The starting design is an antibody Fv modelled against a ferrous iron transporter FeoA-like domain-containing protein, where it sits over the N-terminal segment and a neighbouring helix and strand.

Target sequence: MIPLAFLPDGAKGIVRGIAGGYGVRRRLYELGFVEGTEVIVVRNMGAGPLIVSVYGSRLALGRGVAMKVLVEVGS

Starting design: VH: EVQLVESGGGLIQPGGSLRLSCSASEFSFSNYFMTWVRQAPGKGLEWVSIISPTGDTLYADSVKGRFSISRDDSRNTLYLQMNSLRAEDTAVYYCARLVFRLARGLASLTFDIWGQGTMVTVSS VL: QSALTQPPSASGSPGQSVTISCTGTRSDVGGFLFVSWYQQHPGKAPKLIISENDIRPSGVPARFSGSKSGNRASLTVSGLQTEDEADYYCSSYDSEELELVFGTGTKVTVL

A model of the two together, with the target as the first chain:
Amino acid sequence: MIPLAFLPDGAKGIVRGIAGGYGVRRRLYELGFVEGTEVIVVRNMGAGPLIVSVYGSRLALGRGVAMKVLVEVGS
Amino acid sequence: EVQLVESGGGLIQPGGSLRLSCSASEFSFSNYFMTWVRQAPGKGLEWVSIISPTGDTLYADSVKGRFSISRDDSRNTLYLQMNSLRAEDTAVYYCARLVFRLARGLASLTFDIWGQGTMVTVSS
Amino acid sequence: QSALTQPPSASGSPGQSVTISCTGTRSDVGGFLFVSWYQQHPGKAPKLIISENDIRPSGVPARFSGSKSGNRASLTVSGLQTEDEADYYCSSYDSEELELVFGTGTKVTVL
Repeated sequence: MIPLAFLPDGAKGIVRGIAGGYGVRRRLYELGFVEGTEVIVVRNMGAGPLIVSVYGSRLALGRGVAMKVLVEVGS
Repeated sequence: EVQLVESGGGLIQPGGSLRLSCSASEFSFSNYFMTWVRQAPGKGLEWVSIISPTGDTLYADSVKGRFSISRDDSRNTLYLQMNSLRAEDTAVYYCARLVFRLARGLASLTFDIWGQGTMVTVSS
Repeated sequence: QSALTQPPSASGSPGQSVTISCTGTRSDVGGFLFVSWYQQHPGKAPKLIISENDIRPSGVPARFSGSKSGNRASLTVSGLQTEDEADYYCSSYDSEELELVFGTGTKVTVL
């Protein structure tokens, strides 16, 4: 598993875990970051937020949050 | 020839601070992860820190809260700010380029270019 | 910080083969993570010898080969030469601790 924030544009990750406390985990769970969810990196350039696609919808993640989403790359 | 050159090492008392620099020649830092790896005298290699092309960082537990990695891609330079130094931080500090690849659904992280190191000695 | 386990030393005569093991845990092998190998001569910086378990970078002699099965990776130096006398380190990513890790190191001696 690696942080979602490490993935380049166009890469796909499968959510395998959330680093951090209960509050962080609950908030990410509510956004759809549950185990087995596919996340596609739409934009990961510069110091700005990470743009991802989850369930076909685009989300902006702060970089600190994106470092806590742990993914497996590919299948 | 592609090279990394570290500088800024020296002798410092416990509790002191040092800033290490690493300059690249004949390649751009853009799109590369950069790393610091250290080696205490007579000991093995120990990973210290990594910084992504987008500025995200990870640290070894032994240095969290005391060391800070940063990069200036316009100057092609990597930095390590070391605060609250301890005797156990005594080591040669290597700058290394890390190649991140996605292959066969797996992440590959390799240290493909190394500098020659700069010596940091923490002693009373 | 965890480390990958390597034998502290290995030796062989010129022309023989030496195999160095690198044993990890489920957390660094659980995602089928790649292993890389580094050679370090005394007083010198490490040099990449094997990437992605078994890929030789350009300029690395064909007598170096790597493999991985389960929690164990291996580096084999066949046709051992005196310049192969060095320390060898494996490296991998620990997916639970979110750390890059090195093996404990193996000193290869050419007799």

All structures and binding effects described here are computed, not measured. Numbering is sequential along each chain rather than by an antibody scheme, and binder residues are labelled VH or VL.

Target Phe6 lies at the centre of the site, surrounded by VH Phe33, Ser52 and Leu58. Target Arg63 forms a salt bridge with VH Asp56 and a hydrogen bond with VH Thr54, while target Met67 meets VH Asp56 and Leu58. VH Phe100 rests on target Ile2, and VH Leu102 on target Pro8 and Val73. VL Tyr93 hydrogen-bonds to the backbone of target Met1, VL Ser95 lies against the same residue, and VL Leu98 covers target Leu70.

The first design, with tyrosine in place of VH Phe33, serine in place of VH Gly105, arginine in place of VL Ser95 and isoleucine in place of VL Leu98, is predicted to be strongly affinity-lowering. No reliable bound arrangement emerges. Contacts with target Phe6, Met1 and Leu70 are all at stake, so no single substitution can be blamed. The starting design remains the template, the best design so far, on which the next is built.

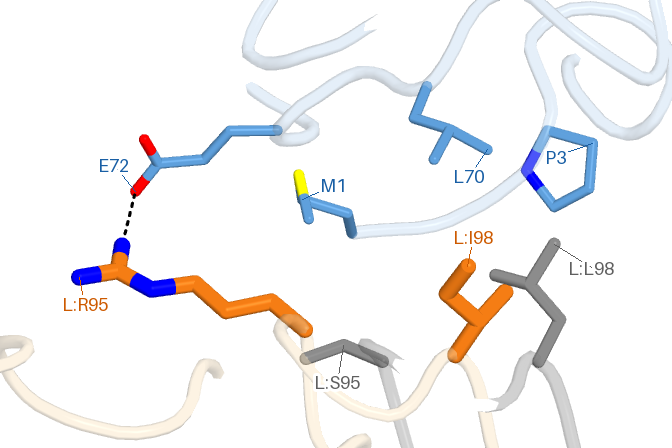
Arginine in place of VL Ser95 and isoleucine in place of VL Leu98 near target Met1 and Leu70, with old side chains gray, new ones orange and target residues blue. Throughout, dashed lines are the polar contacts of just the one model drawn; the discussion ignores those that don't recur across predictions.

Consider serine in place of VH Phe33 alone. Relative to the template, predicted affinity is greatly lowered. The original ring packs against target Phe6, and without it the binder cannot be placed with confidence. A small polar side chain probably leaves this hydrophobic surface uncovered.

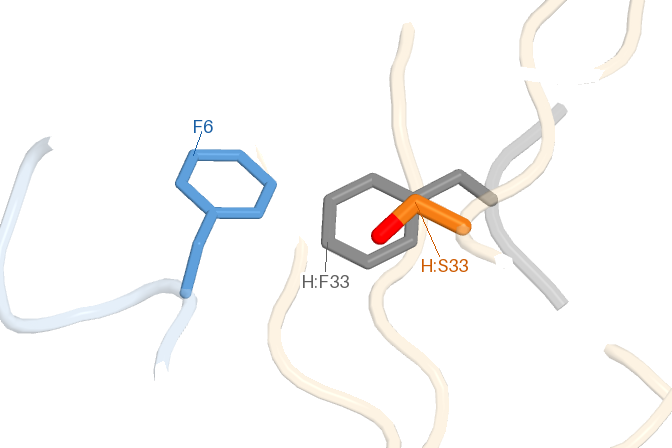
Serine in place of VH Phe33, beside target Phe6.

Combining leucine in place of VH Phe33, asparagine in place of VH Asp56, methionine in place of VH Leu106 and phenylalanine in place of VL Tyr93 severely destabilizes the modelled complex. Its geometry becomes uncertain. Plausible causes include losing the ring against target Phe6, the charge facing target Arg63 and the hydroxyl near target Met1.

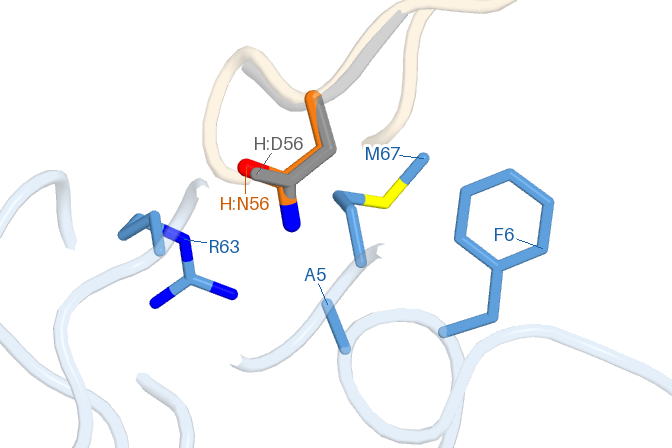
Asparagine in place of VH Asp56, overlaid on the template pose near target Arg63 and Met67.

Substituting phenylalanine in place of VH Asp56, tyrosine in place of VH Phe100 and histidine in place of VL Tyr93 badly compromises predicted affinity. Phenylalanine cannot keep the salt bridge to target Arg63, and the other substitutions alter rings that lay against target Ile2. With no dependable structure, either explanation is tentative.

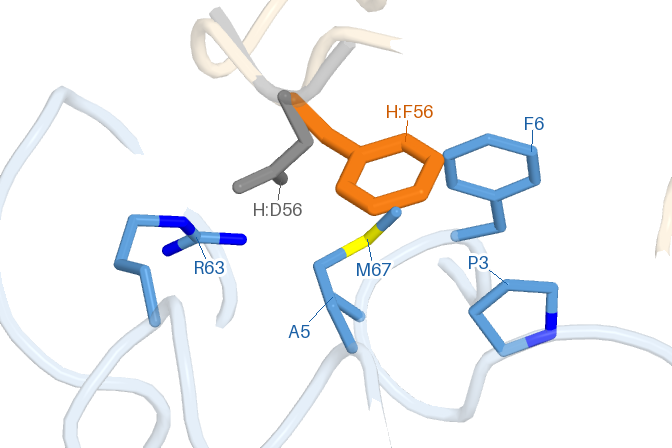
Phenylalanine in place of VH Asp56, overlaid on the template pose near target Phe6, Arg63 and Met67.

The design with tyrosine in place of VH Phe33, proline in place of VH Thr54, methionine in place of VH Leu58 and glycine in place of VL Tyr93 is computed to be sharply affinity-lowering. Its binding mode is unresolved. It alters the surroundings of target Phe6 and removes side chains that hydrogen-bonded to target Arg63 and Met1, any of which could matter.

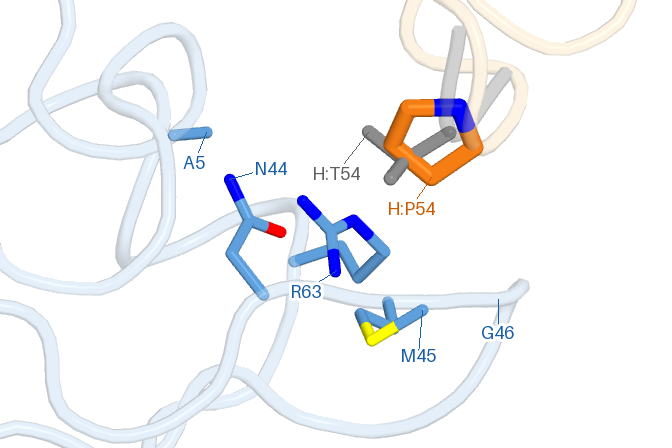
Proline in place of VH Thr54, overlaid on the template pose near target Met45, Gly46 and Arg63.

Consider methionine in place of VH Leu106 by itself. Predicted affinity is neither appreciably raised nor lowered. The leucine has no lasting contact and the methionine only grazes target Val73, suggesting a peripheral position that is unlikely to explain the earlier loss involving this substitution. The template keeps leucine.

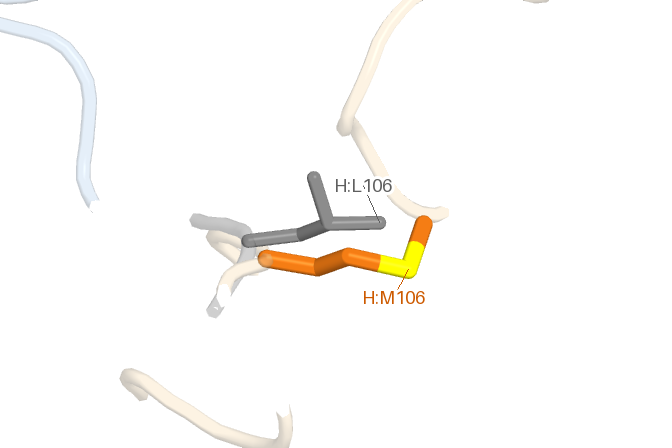
Methionine in place of VH Leu106, with no target residue close enough to draw.

Serine in place of VH Leu102 greatly destabilizes the predicted complex. Leucine covers target Pro8 and Val73, whereas the serine design finds no convincing position. This nonpolar patch apparently needs a hydrophobic partner with enough reach.

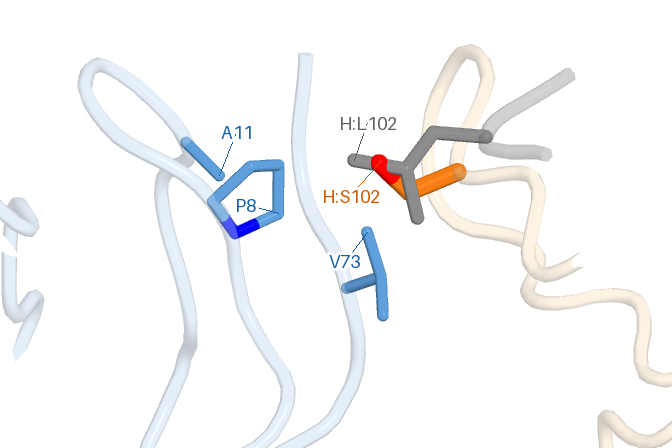
Serine in place of VH Leu102, near target Pro8, Ala11 and Val73.

Introducing tryptophan in place of VH Ser52, leucine in place of VH Gly105 and phenylalanine in place of VL Ser95 heavily compromises computed affinity. The original small residues lie close to target Phe6, Val73 and Met1, respectively. Crowding is a reasonable inference, although the new contacts cannot be established.

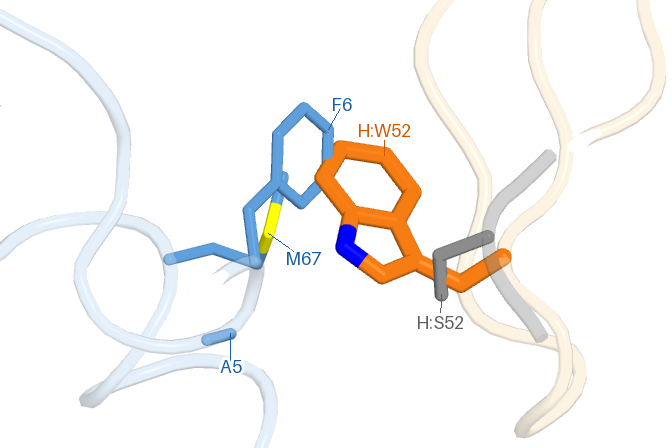
Tryptophan in place of VH Ser52, overlaid on the template pose near target Ala5, Phe6 and Met67.

The design with glycine in place of VH Thr54 is predicted to be affinity-enhancing. Threonine packs against target Met45, Gly46 and Arg63 and hydrogen-bonds to the last. Glycine gives up that packing and bonds to target Arg63 through its backbone. Its conformational freedom may let the loop approach the arginine with less strain. This design becomes the template.

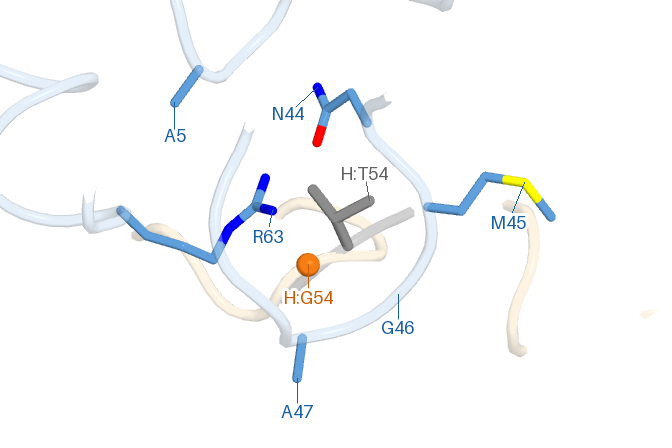
Glycine in place of VH Thr54, near target Met45, Gly46 and Arg63.

Consider tyrosine in place of VH Leu58. Relative to the new template, expected affinity is much lower. Leucine fits against both target Phe6 and Met67, while tyrosine yields no trustworthy complex. Its longer, rigid ring and polar tip probably suit this hydrophobic space poorly.

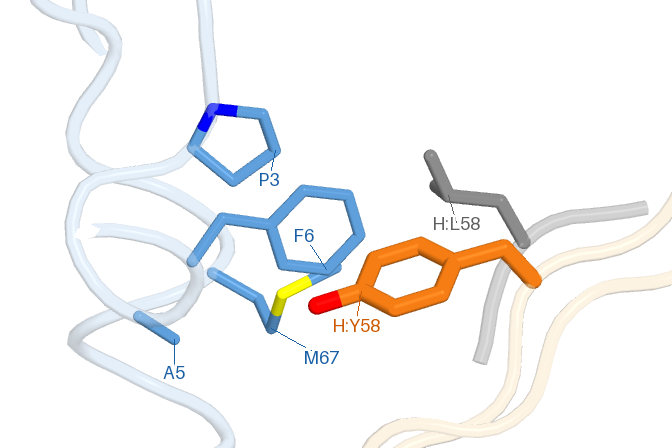
Tyrosine in place of VH Leu58, overlaid on the template pose near target Phe6 and Met67.

Together, isoleucine in place of VH Val99, phenylalanine in place of VH Leu109 and alanine in place of VL Leu33 stabilize the modelled complex. The contacts do not explain why. None of the new residues steadily touches the target, a faint contact between VL Leu33 and target Ile2 disappears, and VH Phe100 loses the packing it has against target Phe6 in the template. All three substitutions are carried forward.

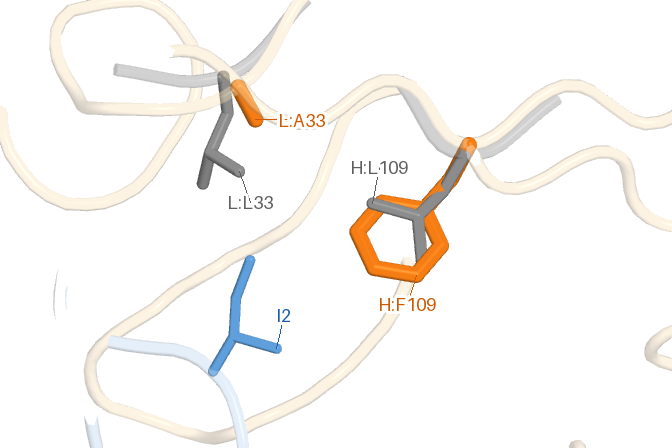
Phenylalanine in place of VH Leu109 and alanine in place of VL Leu33, near target Ile2.

Substituting glycine in place of VH Arg104, proline in place of VL Val29 and valine in place of VL Ile55 leaves predicted affinity about the same. None of these positions holds a persistent target contact before or after, which is consistent with that result. The template is unchanged.

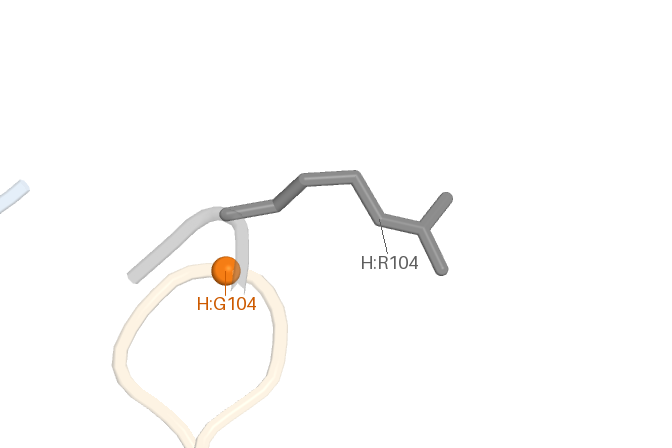
Glycine in place of VH Arg104, with no target residue near enough to show.

The design with tryptophan in place of VH Asp56, aspartate in place of both VL Phe32 and VL Tyr93, and glycine in place of VL Ser95 is predicted to be strongly affinity-lowering. It has no well-defined placement. In the template, VL Tyr93 and Ser95 both hydrogen-bond to the backbone of target Met1, and VL Phe32 rests against target Glu72. The substitutions may break those bonds and repel the glutamate, besides removing the salt bridge to target Arg63.

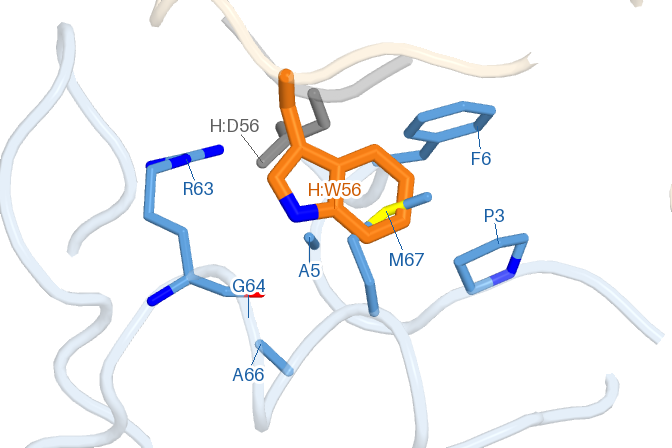
Tryptophan in place of VH Asp56, overlaid on the template pose near target Phe6, Arg63 and Met67.

Consider leucine in place of VH Ala107, asparagine in place of VL Phe32, leucine in place of VL Tyr93 and glycine in place of VL Leu98. Computed affinity falls far below the template's. The bound structure is uncertain, but the substitutions add bulk where alanine brushes target Ile2 and Val73, and replace side chains engaging target Glu72, Met1 and Leu70. Their effects cannot be separated.

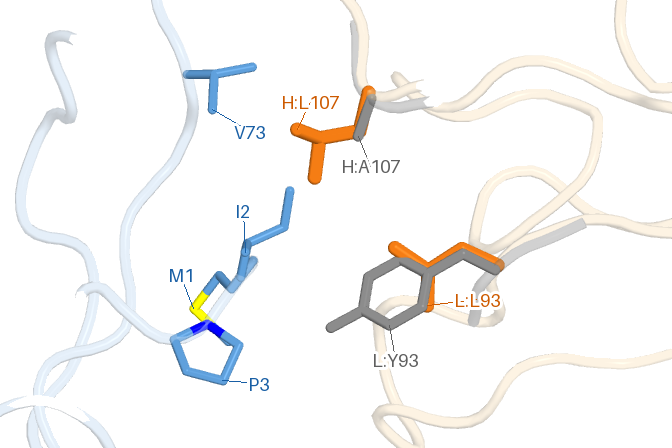
Leucine in place of both VH Ala107 and VL Tyr93, overlaid on the template pose near target Met1, Ile2 and Val73.

Introducing valine in place of VH Leu98, leucine in place of VH Phe100, arginine in place of VL Gly31 and tyrosine in place of VL Phe32 boosts predicted affinity. VH Leu100 only skims target Ile2 and Phe6, where phenylalanine packed against the former, and VL Tyr32 loses the contact with target Glu72. The other two positions lack steady contacts before and after. Meanwhile, VH Asp56 gains packing against target Arg63, so the group may help by letting the binder settle differently. All four substitutions are kept.

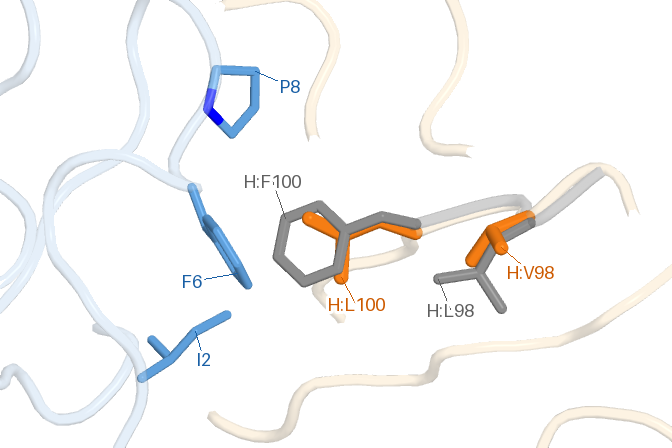
Leucine in place of VH Phe100 and valine in place of VH Leu98, with target Ile2, Phe6 and Pro8.

This last design is the best overall, with a confidently modelled interface and predicted binding far better than at the start. It carries VH Gly54, Val98, Ile99, Leu100 and Phe109, and VL Arg31, Tyr32 and Ala33. In this context, VH Phe109 now packs against target Ile2 and Phe6.

Final design: VH: EVQLVESGGGLIQPGGSLRLSCSASEFSFSNYFMTWVRQAPGKGLEWVSIISPGGDTLYADSVKGRFSISRDDSRNTLYLQMNSLRAEDTAVYYCARVILRLARGLASFTFDIWGQGTMVTVSS VL: QSALTQPPSASGSPGQSVTISCTGTRSDVGRYAFVSWYQQHPGKAPKLIISENDIRPSGVPARFSGSKSGNRASLTVSGLQTEDEADYYCSSYDSEELELVFGTGTKVTVL

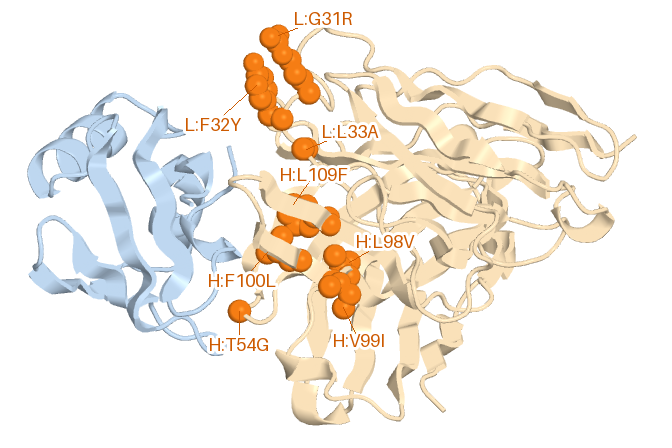
The whole final complex, with the target pale blue, the binder pale orange and side chains that differ from the start as orange spheres.

The predictions favor a binder that encloses target Phe6 with an aromatic VH Phe33, a small VH Ser52 and an aliphatic VH Leu58, and covers target Leu7, Pro8 and Val73 with a hydrophobic VH Leu102. At target Arg63, they favor the backbone hydrogen bond of VH Gly54 beside an acidic VH Asp56. VL Tyr93 and Ser95 supply hydrogen bonds to the backbone of target Met1, while VL Leu98 and VH Phe109 add nonpolar packing. Single substitutions support the preferences at VH positions 33, 54, 58 and 102, and the rest are inferred from contacts and combined changes. The changes to avoid are serine at VH 33 or 102, tyrosine at VH 58 and, less certainly, added bulk at VH 52 or loss of the VH Asp56 charge or the VL Tyr93 hydroxyl.